Q: The target is a MobB (molybdopterin-guanine dinucleotide biosynthesis protein B) domain-containing protein from Bacteroidota: MLEFEKIERPLPANFVMSNLLLLAGAGQNVGKTSFGVACIQYLKRLNYKVYALKITPHFHSENPAHLIVQEKDFQISLEKDINGSKDSSRLLRAGADEVFFVQTKSDQALAKAFNLVSTLADNQVLWVCESGGLREIVEPGLFLYFKMKDQFPIKASAQRLIPLANRIVAFDGINFDFSPEEIQIQNHRFCLK

The starting design is a 63-residue minibinder: MVTVDLNYGGRSYRAKVRPDDPDDDAEYVARNVVAMSDGSLLLLLSRVDGDDDSDTVVARLKP

A model of the two together, with the target as the first chain:
């Protein structure tokens, strides 16, 4: 006989999360997911427990197979398909211990989803997430902002996020000017070496 | 706090939930059970009130 307890959602707050590595960028092709994969591989080589969070605005007509939360404005599921072509499958193949797939319709929905997902891990878990919107909600241990080499992002979101970045990372289509091995973990807190 | 007995995928589960309204006669239906890598089980519940299937609740069993 298995007894379950309801998970309570924490209240939103000025939230600092030192065990979060957050990645954002100026466009679609700045290599953020590939860098996230490399970061997960690096952290797993160091024997950390790593959860990843993949966020999308896209909803499908059919529910995901491993749905754990279904709300009007967001859904949360676990990615279990290690062989799939989706970014969430790539993160799982990189060695992430869990990959949460979050579908959201708004920034308010993202805040609610993140508050709930964060309660599913203890403080020994390191998080890797790709989201500019999440930076408006939480202060991570390390925030990396990605751009294409020789581009100067001018969008309003870039103007807000770039000053908050611990490192601007340039991508030339093949290589980054920053390596995951330049990331340090001290007491489950992300920082630069 | 109420205890609800649930069936999903040919298995029986028991969940403790705190209803928002203690006079609420709503039923709970299990919609999914998902395992985490740490041995936890996550149970997705729908709260059904009459012909409405509106509220979802996630419940957890730690290892």
């Amino acid at each position: 006989m298995l007894e379950f307890e309801k998970i309570e959602r924490p209240l939103p707050a000025n939230f600092v999360m030192s065990n979060l590595l957050l990645l954002a960028g100026a466009g679609q092709n700045v290599g953020k997911t590939s860098f996230g994969v490399a970061c997960i591989q690096y952290l797993k080589r160091l024997n950390y427990k790593v959860y990843a969070l993949k966020i999308t605005p896209h909803f499908h007509s059919e529910n995901p197979a491993h749905l754990i939360v279904q709300e009007k404005d967001f859904q949360i599921s676990l990615e279990k398909d290690i062989n799939g072509s989706k970014d969430s499958s790539r993160l799982l193949r990189a060695g992430a211990d869990e990959v949460f797939f979050v579908q959201t319709k708004s920034d308010q929905a993202l805040a609610k989803a993140f508050n709930l997902v964060s309660t599913l891990a203890d403080n020994q878990v390191l998080w890797v997430c790709e989201s500019g919107g999440l930076r408006e909600i939480v202060e991570p241990g390390l925030f990396l902002y990605f751009k294409m080499k020789d581009q100067f992002p001018i969008k309003a979101s870039a103007q807000r996020l770039i000053p908050l970045a611990n490192r601007i990372v340039a991508f030339d289509g093949i290589n980054f000017d920053f390596s995951p091995e330049e990331i340090q973990i001290q007491n489950h807190r992300f920082c630069l070496k | 706090m109420v205890t609800v007995d649930l069936n999903y995928g040919g298995r029986s589960y028991r969940a403790k939930v705190r209803p928002d309204d203690p006079d609420d006669d709503a039923e709970y239906v299990a919609r999914n059970v998902v395992a985490m890598s740490d041995g936890s089980l996550l149970l997705l519940l729908s709260r059904v009130d009459g012909d409405d299937d509106s509220d979802t609740v996630v419940a957890r069993l730690k290892p």

How does it sit?

A: All structures and binding outcomes here are computed, not measured. Binder strands 2 and 5 pair with the target's N-terminal stretch, around Phe4. Binder Val34, Leu42 and Leu44 cover target Ile68 and its neighbours, while Met36 and Ser37 reach target Glu98.

Q: Take R14H/M36E/D38E. Binder Arg14 pairs with target Leu2 and Phe4, Met36 lies against Tyr51 and Glu98, and Asp38 grazes Lys49 and Tyr51.

A: This is predicted to be very harmful, with no reliable placement on the target. Glutamate at 36 may be repelled by target Glu98, though no change is isolated.

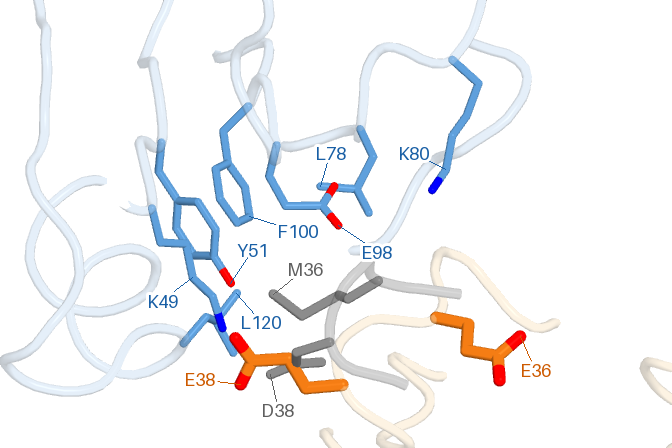
M36E/D38E overlaid on the earlier pose near target Lys49, Tyr51 and Glu98, with old side chains gray, new ones orange and target residues blue. Only one of the repeated predictions is pictured each time, with dashes for its possible hydrogen bonds; a bond that most other predictions lack is treated as absent in the text.

Q: What about A35L/L43W/A59R? Ala35's backbone hydrogen-bonds to target Lys80; Leu43 and Ala59 touch target Phe4.

A: Expect a much weaker binder, without a trustworthy pose. Two bulkier side chains could crowd Phe4.

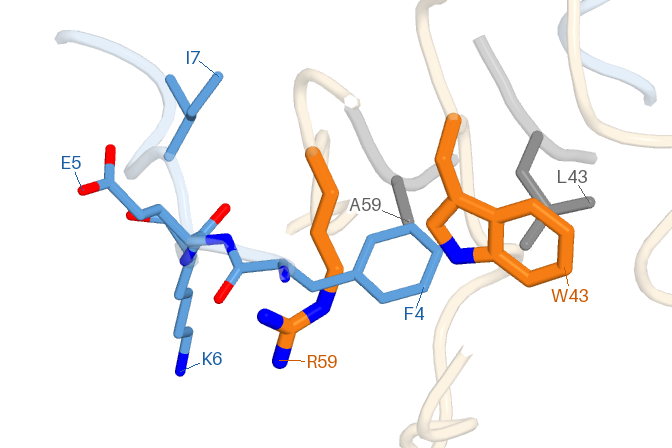
A59R/L43W near target Phe4 and Ile7.

Q: M36N/R60H changes Met36 again, plus Arg60, which touches target Ile7 and bonds to the Glu5 and Leu120 backbones.

A: Again the prediction is very harmful, and docking is uncertain. Both replacements may be too short to preserve those contacts.

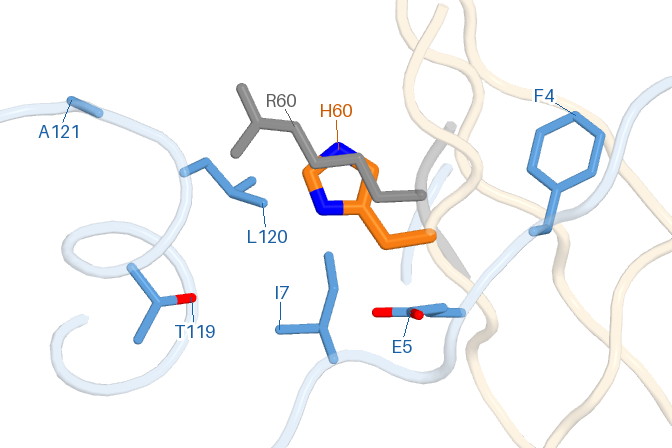
R60H overlaid on the earlier pose near target Glu5, Ile7 and Leu120.

Q: And L41Y/R60E, changing that arginine and a leucine against target Phe4?

A: It is expected to be a far weaker binder, with no convincing pose. Glutamate may suit the neighbourhood of target Glu5 poorly, or tyrosine may crowd Phe4.

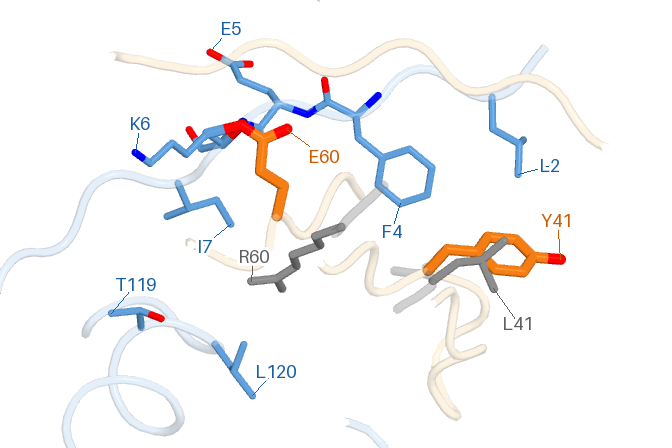
R60E/L41Y near target Phe4, Glu5 and Leu120.

Q: In L42W/T56H, the old leucine touches target Ile68 and Leu120, and the threonine bonds to target Gln70's backbone.

A: The pair is predicted to be harmless, so the incumbent, the best design so far, stays. The pose shifts: Trp42 meets target Ile7, Thr119 and Leu120, and His56 bonds to Glu71. Gains and losses seem to cancel.

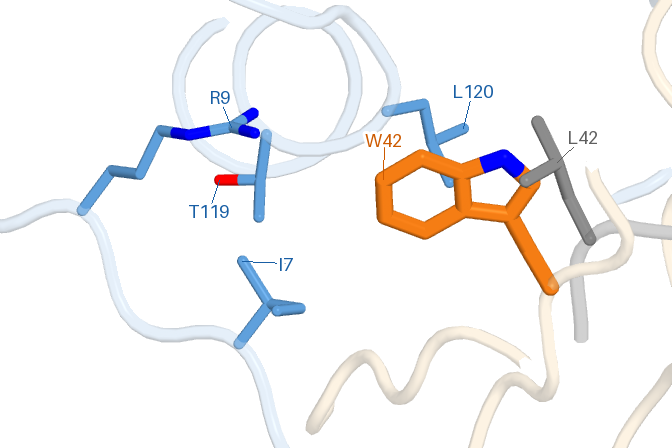
L42W near target Ile7, Thr119 and Leu120, with the old binder overlaid on the new pose.

Q: How does K16P/L43V fare? Lys16 salt-bridges target Glu3 and pairs with Phe4, which Leu43 also touches.

A: It too is predicted to be harmless, without gain. In a shifted pose, Pro16 pairs with target Leu2 and Val43 only brushes it. Binder Val17 and Tyr28 now reach Phe4, perhaps compensating.

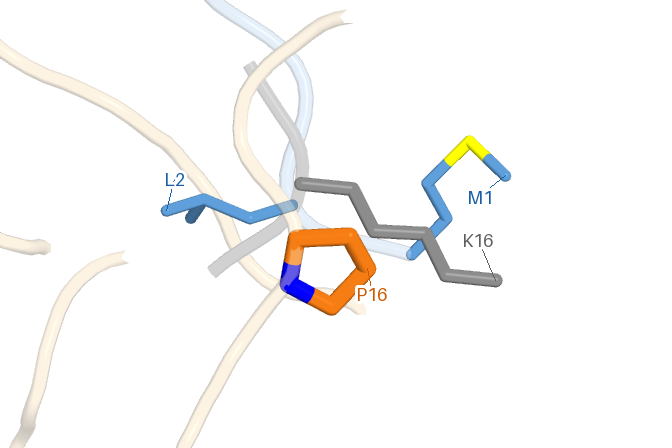
K16P near target Met1 and Leu2, with the old binder overlaid on the new pose.

Q: Consider Y13R/T56S/R60K. Tyr13 covers target Leu2 and Phe4, Thr56 bonds to Gln70, and Arg60 to Glu5 and Leu120.

A: These changes are predicted to be helpful and make the new incumbent. Arg13 keeps Leu2, Ser56 adds a hydrogen bond to target Glu71, and Lys60 keeps Glu5 and Ile7 but loses Leu120. Binder Leu6 and Ala15 join around Phe4. The added contacts may explain the gain, but credit is shared.

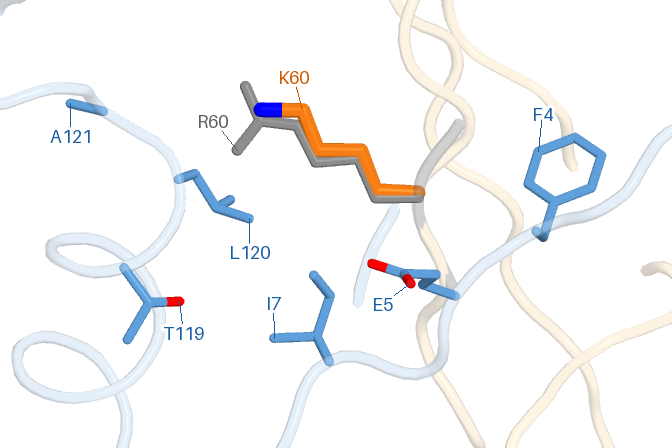
R60K near target Glu5, Ile7 and Leu120.

Q: What of K16S/R18M? Lys16 now pairs with target Leu2 and Phe4 and bridges Glu3; Arg18 pairs with Phe4 and Lys6.

A: A weaker binder is expected. Neither replacement holds the target steadily, and other Phe4 contacts disappear, suggesting the paired strands separate.

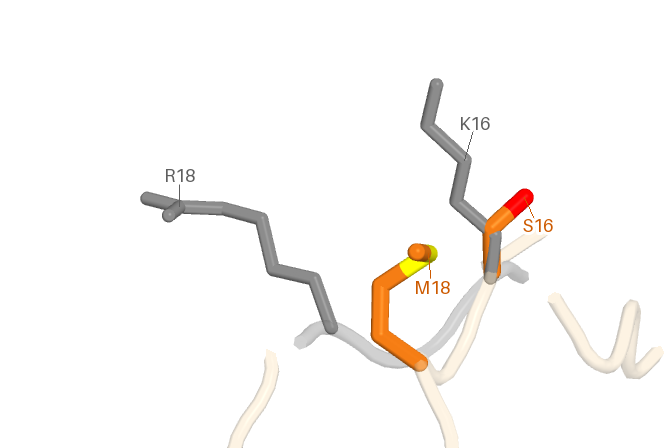
K16S/R18M, with the old binder overlaid on the new pose and no target residue close enough to draw.

Q: R18S/V57T changes the same arginine and a valine touching target Lys6.

A: That is predicted to be harmful. Thr57 keeps Lys6, but Ser18 only skims the target and binder Lys16 loses its salt bridge. Looser strand pairing is a plausible cause.

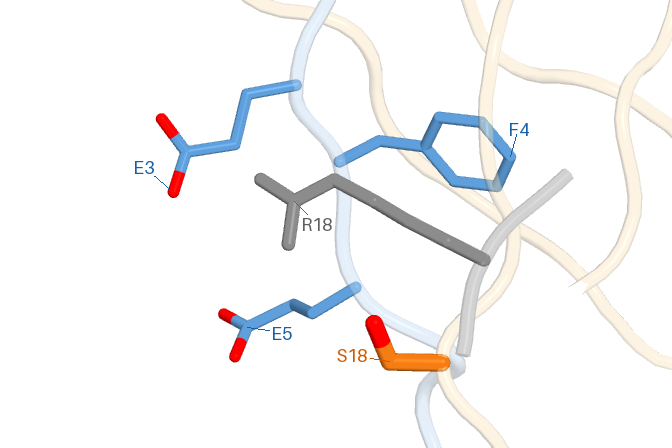
R18S near target Glu3, Phe4 and Glu5.

Q: And N7E/L44G? Asn7 has no lasting target contact; Leu44 rests on target Leu67 and Ile68.

A: This variant is expected to be a stronger binder and becomes the incumbent. Glu7 makes no steady contact and Gly44 hardly reaches Ile68, but binder Asn32 now nestles against Leu67 and Ile68. Removing bulk may let it settle there, although Glu7 could contribute.

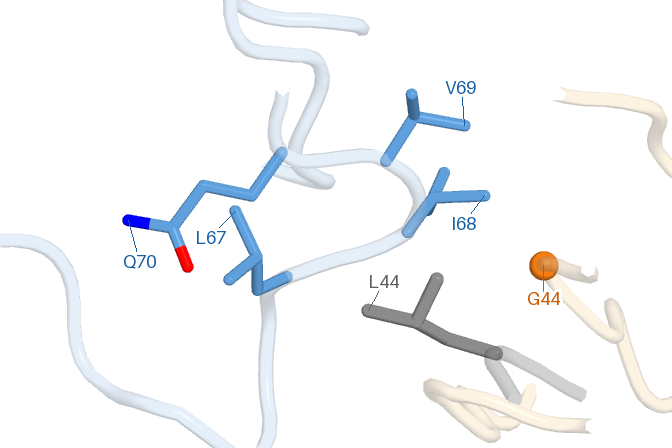
L44G near target Leu67, Ile68 and Val69.

Q: With K16W/A35Y, the old lysine lies along target Met1 to Phe4, and the alanine's backbone bonds to target Lys80.

A: The combination is predicted to be harmful. Both positions keep their backbone bonds, and Trp16 adds packing on Leu2. Binder Leu42 loses target Phe100, but the contacts offer no clear explanation.

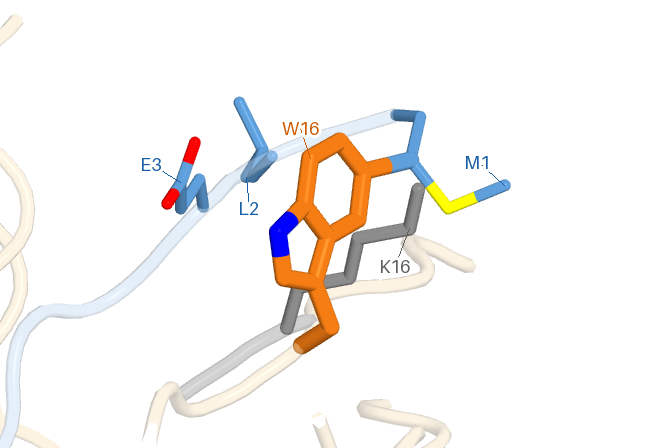
K16W near target Met1, Leu2 and Glu3.

Q: How about R13S/L61M? Arg13 now just brushes target Leu2, while Leu61 covers Leu2, Glu3 and Phe4.

A: Both together are predicted to be harmless, leaving the incumbent in place. Ser13 gives up a marginal contact, and the similarly hydrophobic Met61 covers the same residues.

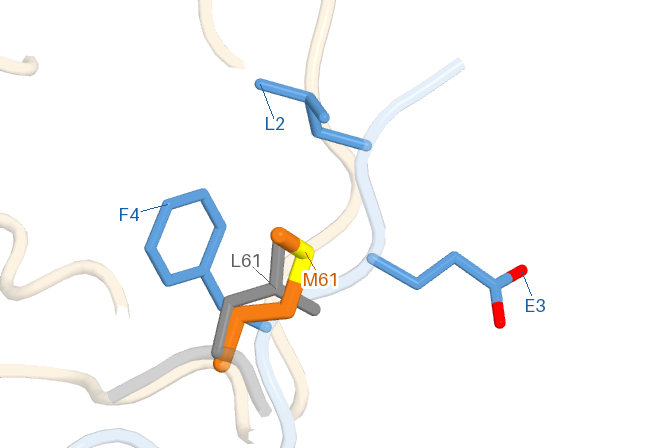
L61M near target Leu2, Glu3 and Phe4.

Q: K16E/V57T/L61V alters Lys16 and Leu61, both on the target's N-terminal stretch, and Val57, now grazing target Glu8 and Leu116.

A: Expect a weaker binder. Glu16 and Val61 lose steady contact, and Thr57 stays marginal. Target Glu3 may repel the glutamate, and valine may be too short.

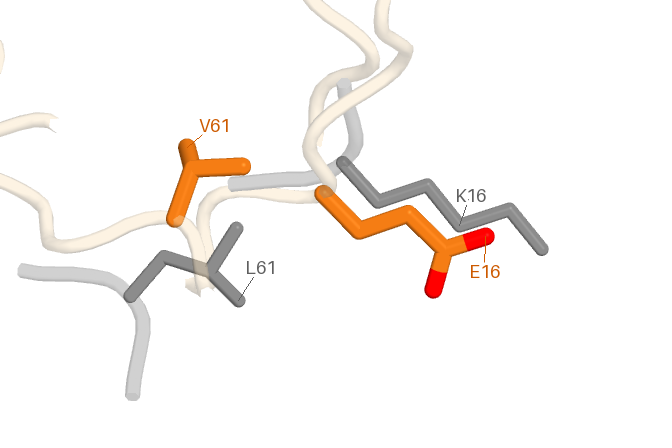
K16E/L61V, with the old binder overlaid on the new pose and no target residue close enough to draw.

Q: What does L42F/K60N do? Leu42 sits on target Phe100 and Leu120; Lys60 now bonds to the Glu5 and Leu120 backbones.

A: It is predicted to be very harmful. Phe42 adds target Ile68, but Asn60 loses both bonds and strand 2 loses contacts. Since tryptophan was tolerated at 42, position 60 is the likelier cause.

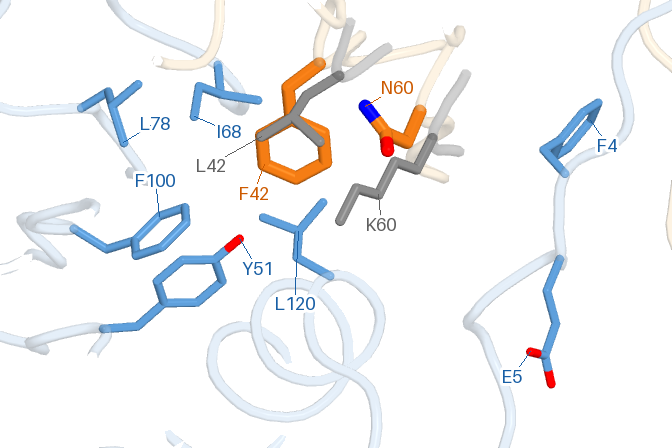
L42F/K60N near target Glu5, Ile68, Phe100 and Leu120.

Q: S37N/L42I changes that leucine and a serine hydrogen-bonded to target Asp97 and Glu98.

A: The pair is predicted to be helpful and is carried forward. Asn37 still bonds to both, trading one Glu98 bond for packing. Ile42 adds target Ile68 to Phe100 and Leu120, so its branched shape may fit this hydrophobic patch better, though neither change appears alone.

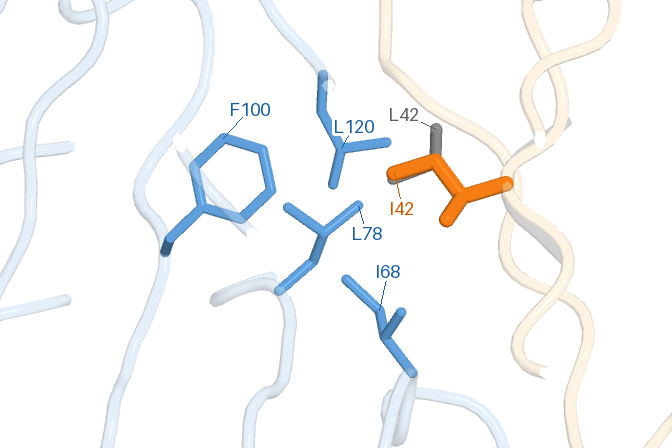
L42I near target Ile68, Phe100 and Leu120.

Q: And D20P/S56Q? Asp20 salt-bridges target Lys6 and touches Arg9; Ser56 hydrogen-bonds to target Glu71.

A: The result is expected to be a weaker binder. Pro20 touches target Ile7 and Arg9, and Gln56 touches Val69 and Glu71, but the bridge and hydrogen bonds vanish. Packing apparently does not replace them.

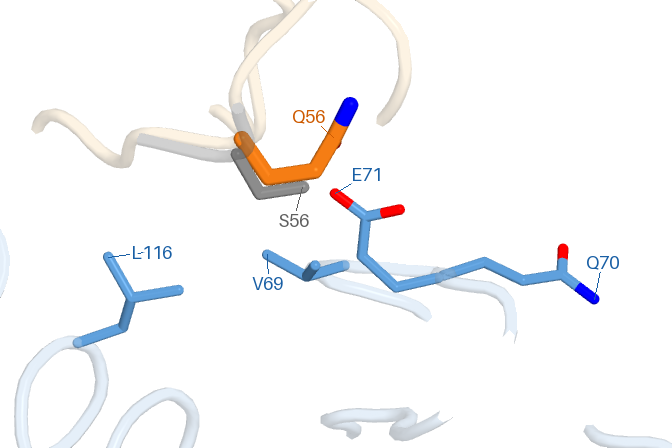
S56Q near target Val69 and Glu71.

Q: R11K/S46K changes two residues without steady target contacts.

A: It is predicted to be harmful. Lys11 stays free and Lys46 bridges target Glu71, but binder Arg13 and Val17 lose packing on the N-terminal stretch, which may outweigh the bridge.

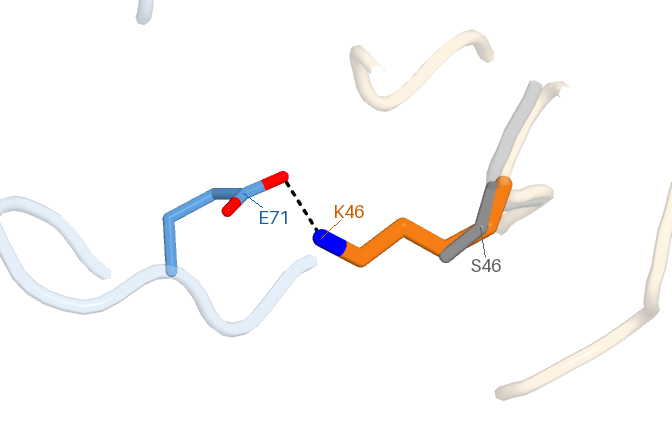
S46K near target Glu71.

Q: What about A35P/S46K/D52E? Of the old residues, only Ala35 holds the target, at Lys80.

A: A weaker binder is expected here too. Pro35 keeps its bond, Glu52 stays free and Lys46 again bridges target Glu71. Strand 2 again loses contacts, hinting that the bridge comes at a cost.

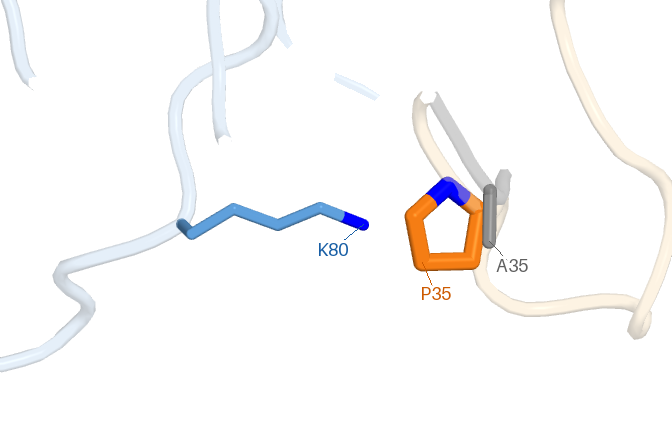
A35P near target Lys80.

Q: Which design is best overall?

A: The one combining N7E/Y13R/S37N/L42I/L44G/T56S/R60K. It has a confidently modelled interface and is expected to be a much stronger binder than the start: MVTVDLEYGGRSRRAKVRPDDPDDDAEYVARNVVAMNDGSLILGLSRVDGDDDSDSVVAKLKP

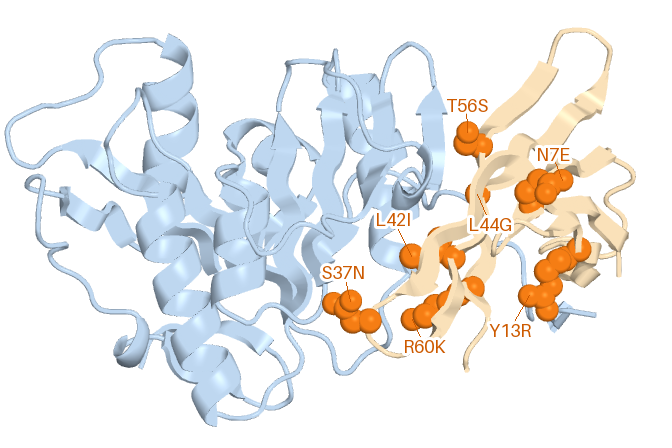
The final complex, with target pale blue, binder pale orange and changed side chains as orange spheres.

Q: What does this target want from a binder?

A: The predictions favor backbone pairing with its N-terminal stretch, with binder Lys16 and Arg18 retained and Ala15, Val17, Leu41, Leu43, Ala59 and Leu61 surrounding target Phe4. Position 60 appears to need a long, positive side chain.

Around target Ile68 and Phe100, they favor binder Val34 and Ile42, with glycine at 44 leaving room. At the edges, they favor Met36 against target Tyr51, and polar Asn37, Ser56 and Asp20 facing target Glu98, Glu71 and Lys6.

They disfavor acids at binder positions 16, 36 and 60, replacing Ala35, and lysine at 46. Changes always come in groups here, so each individual preference remains an inference.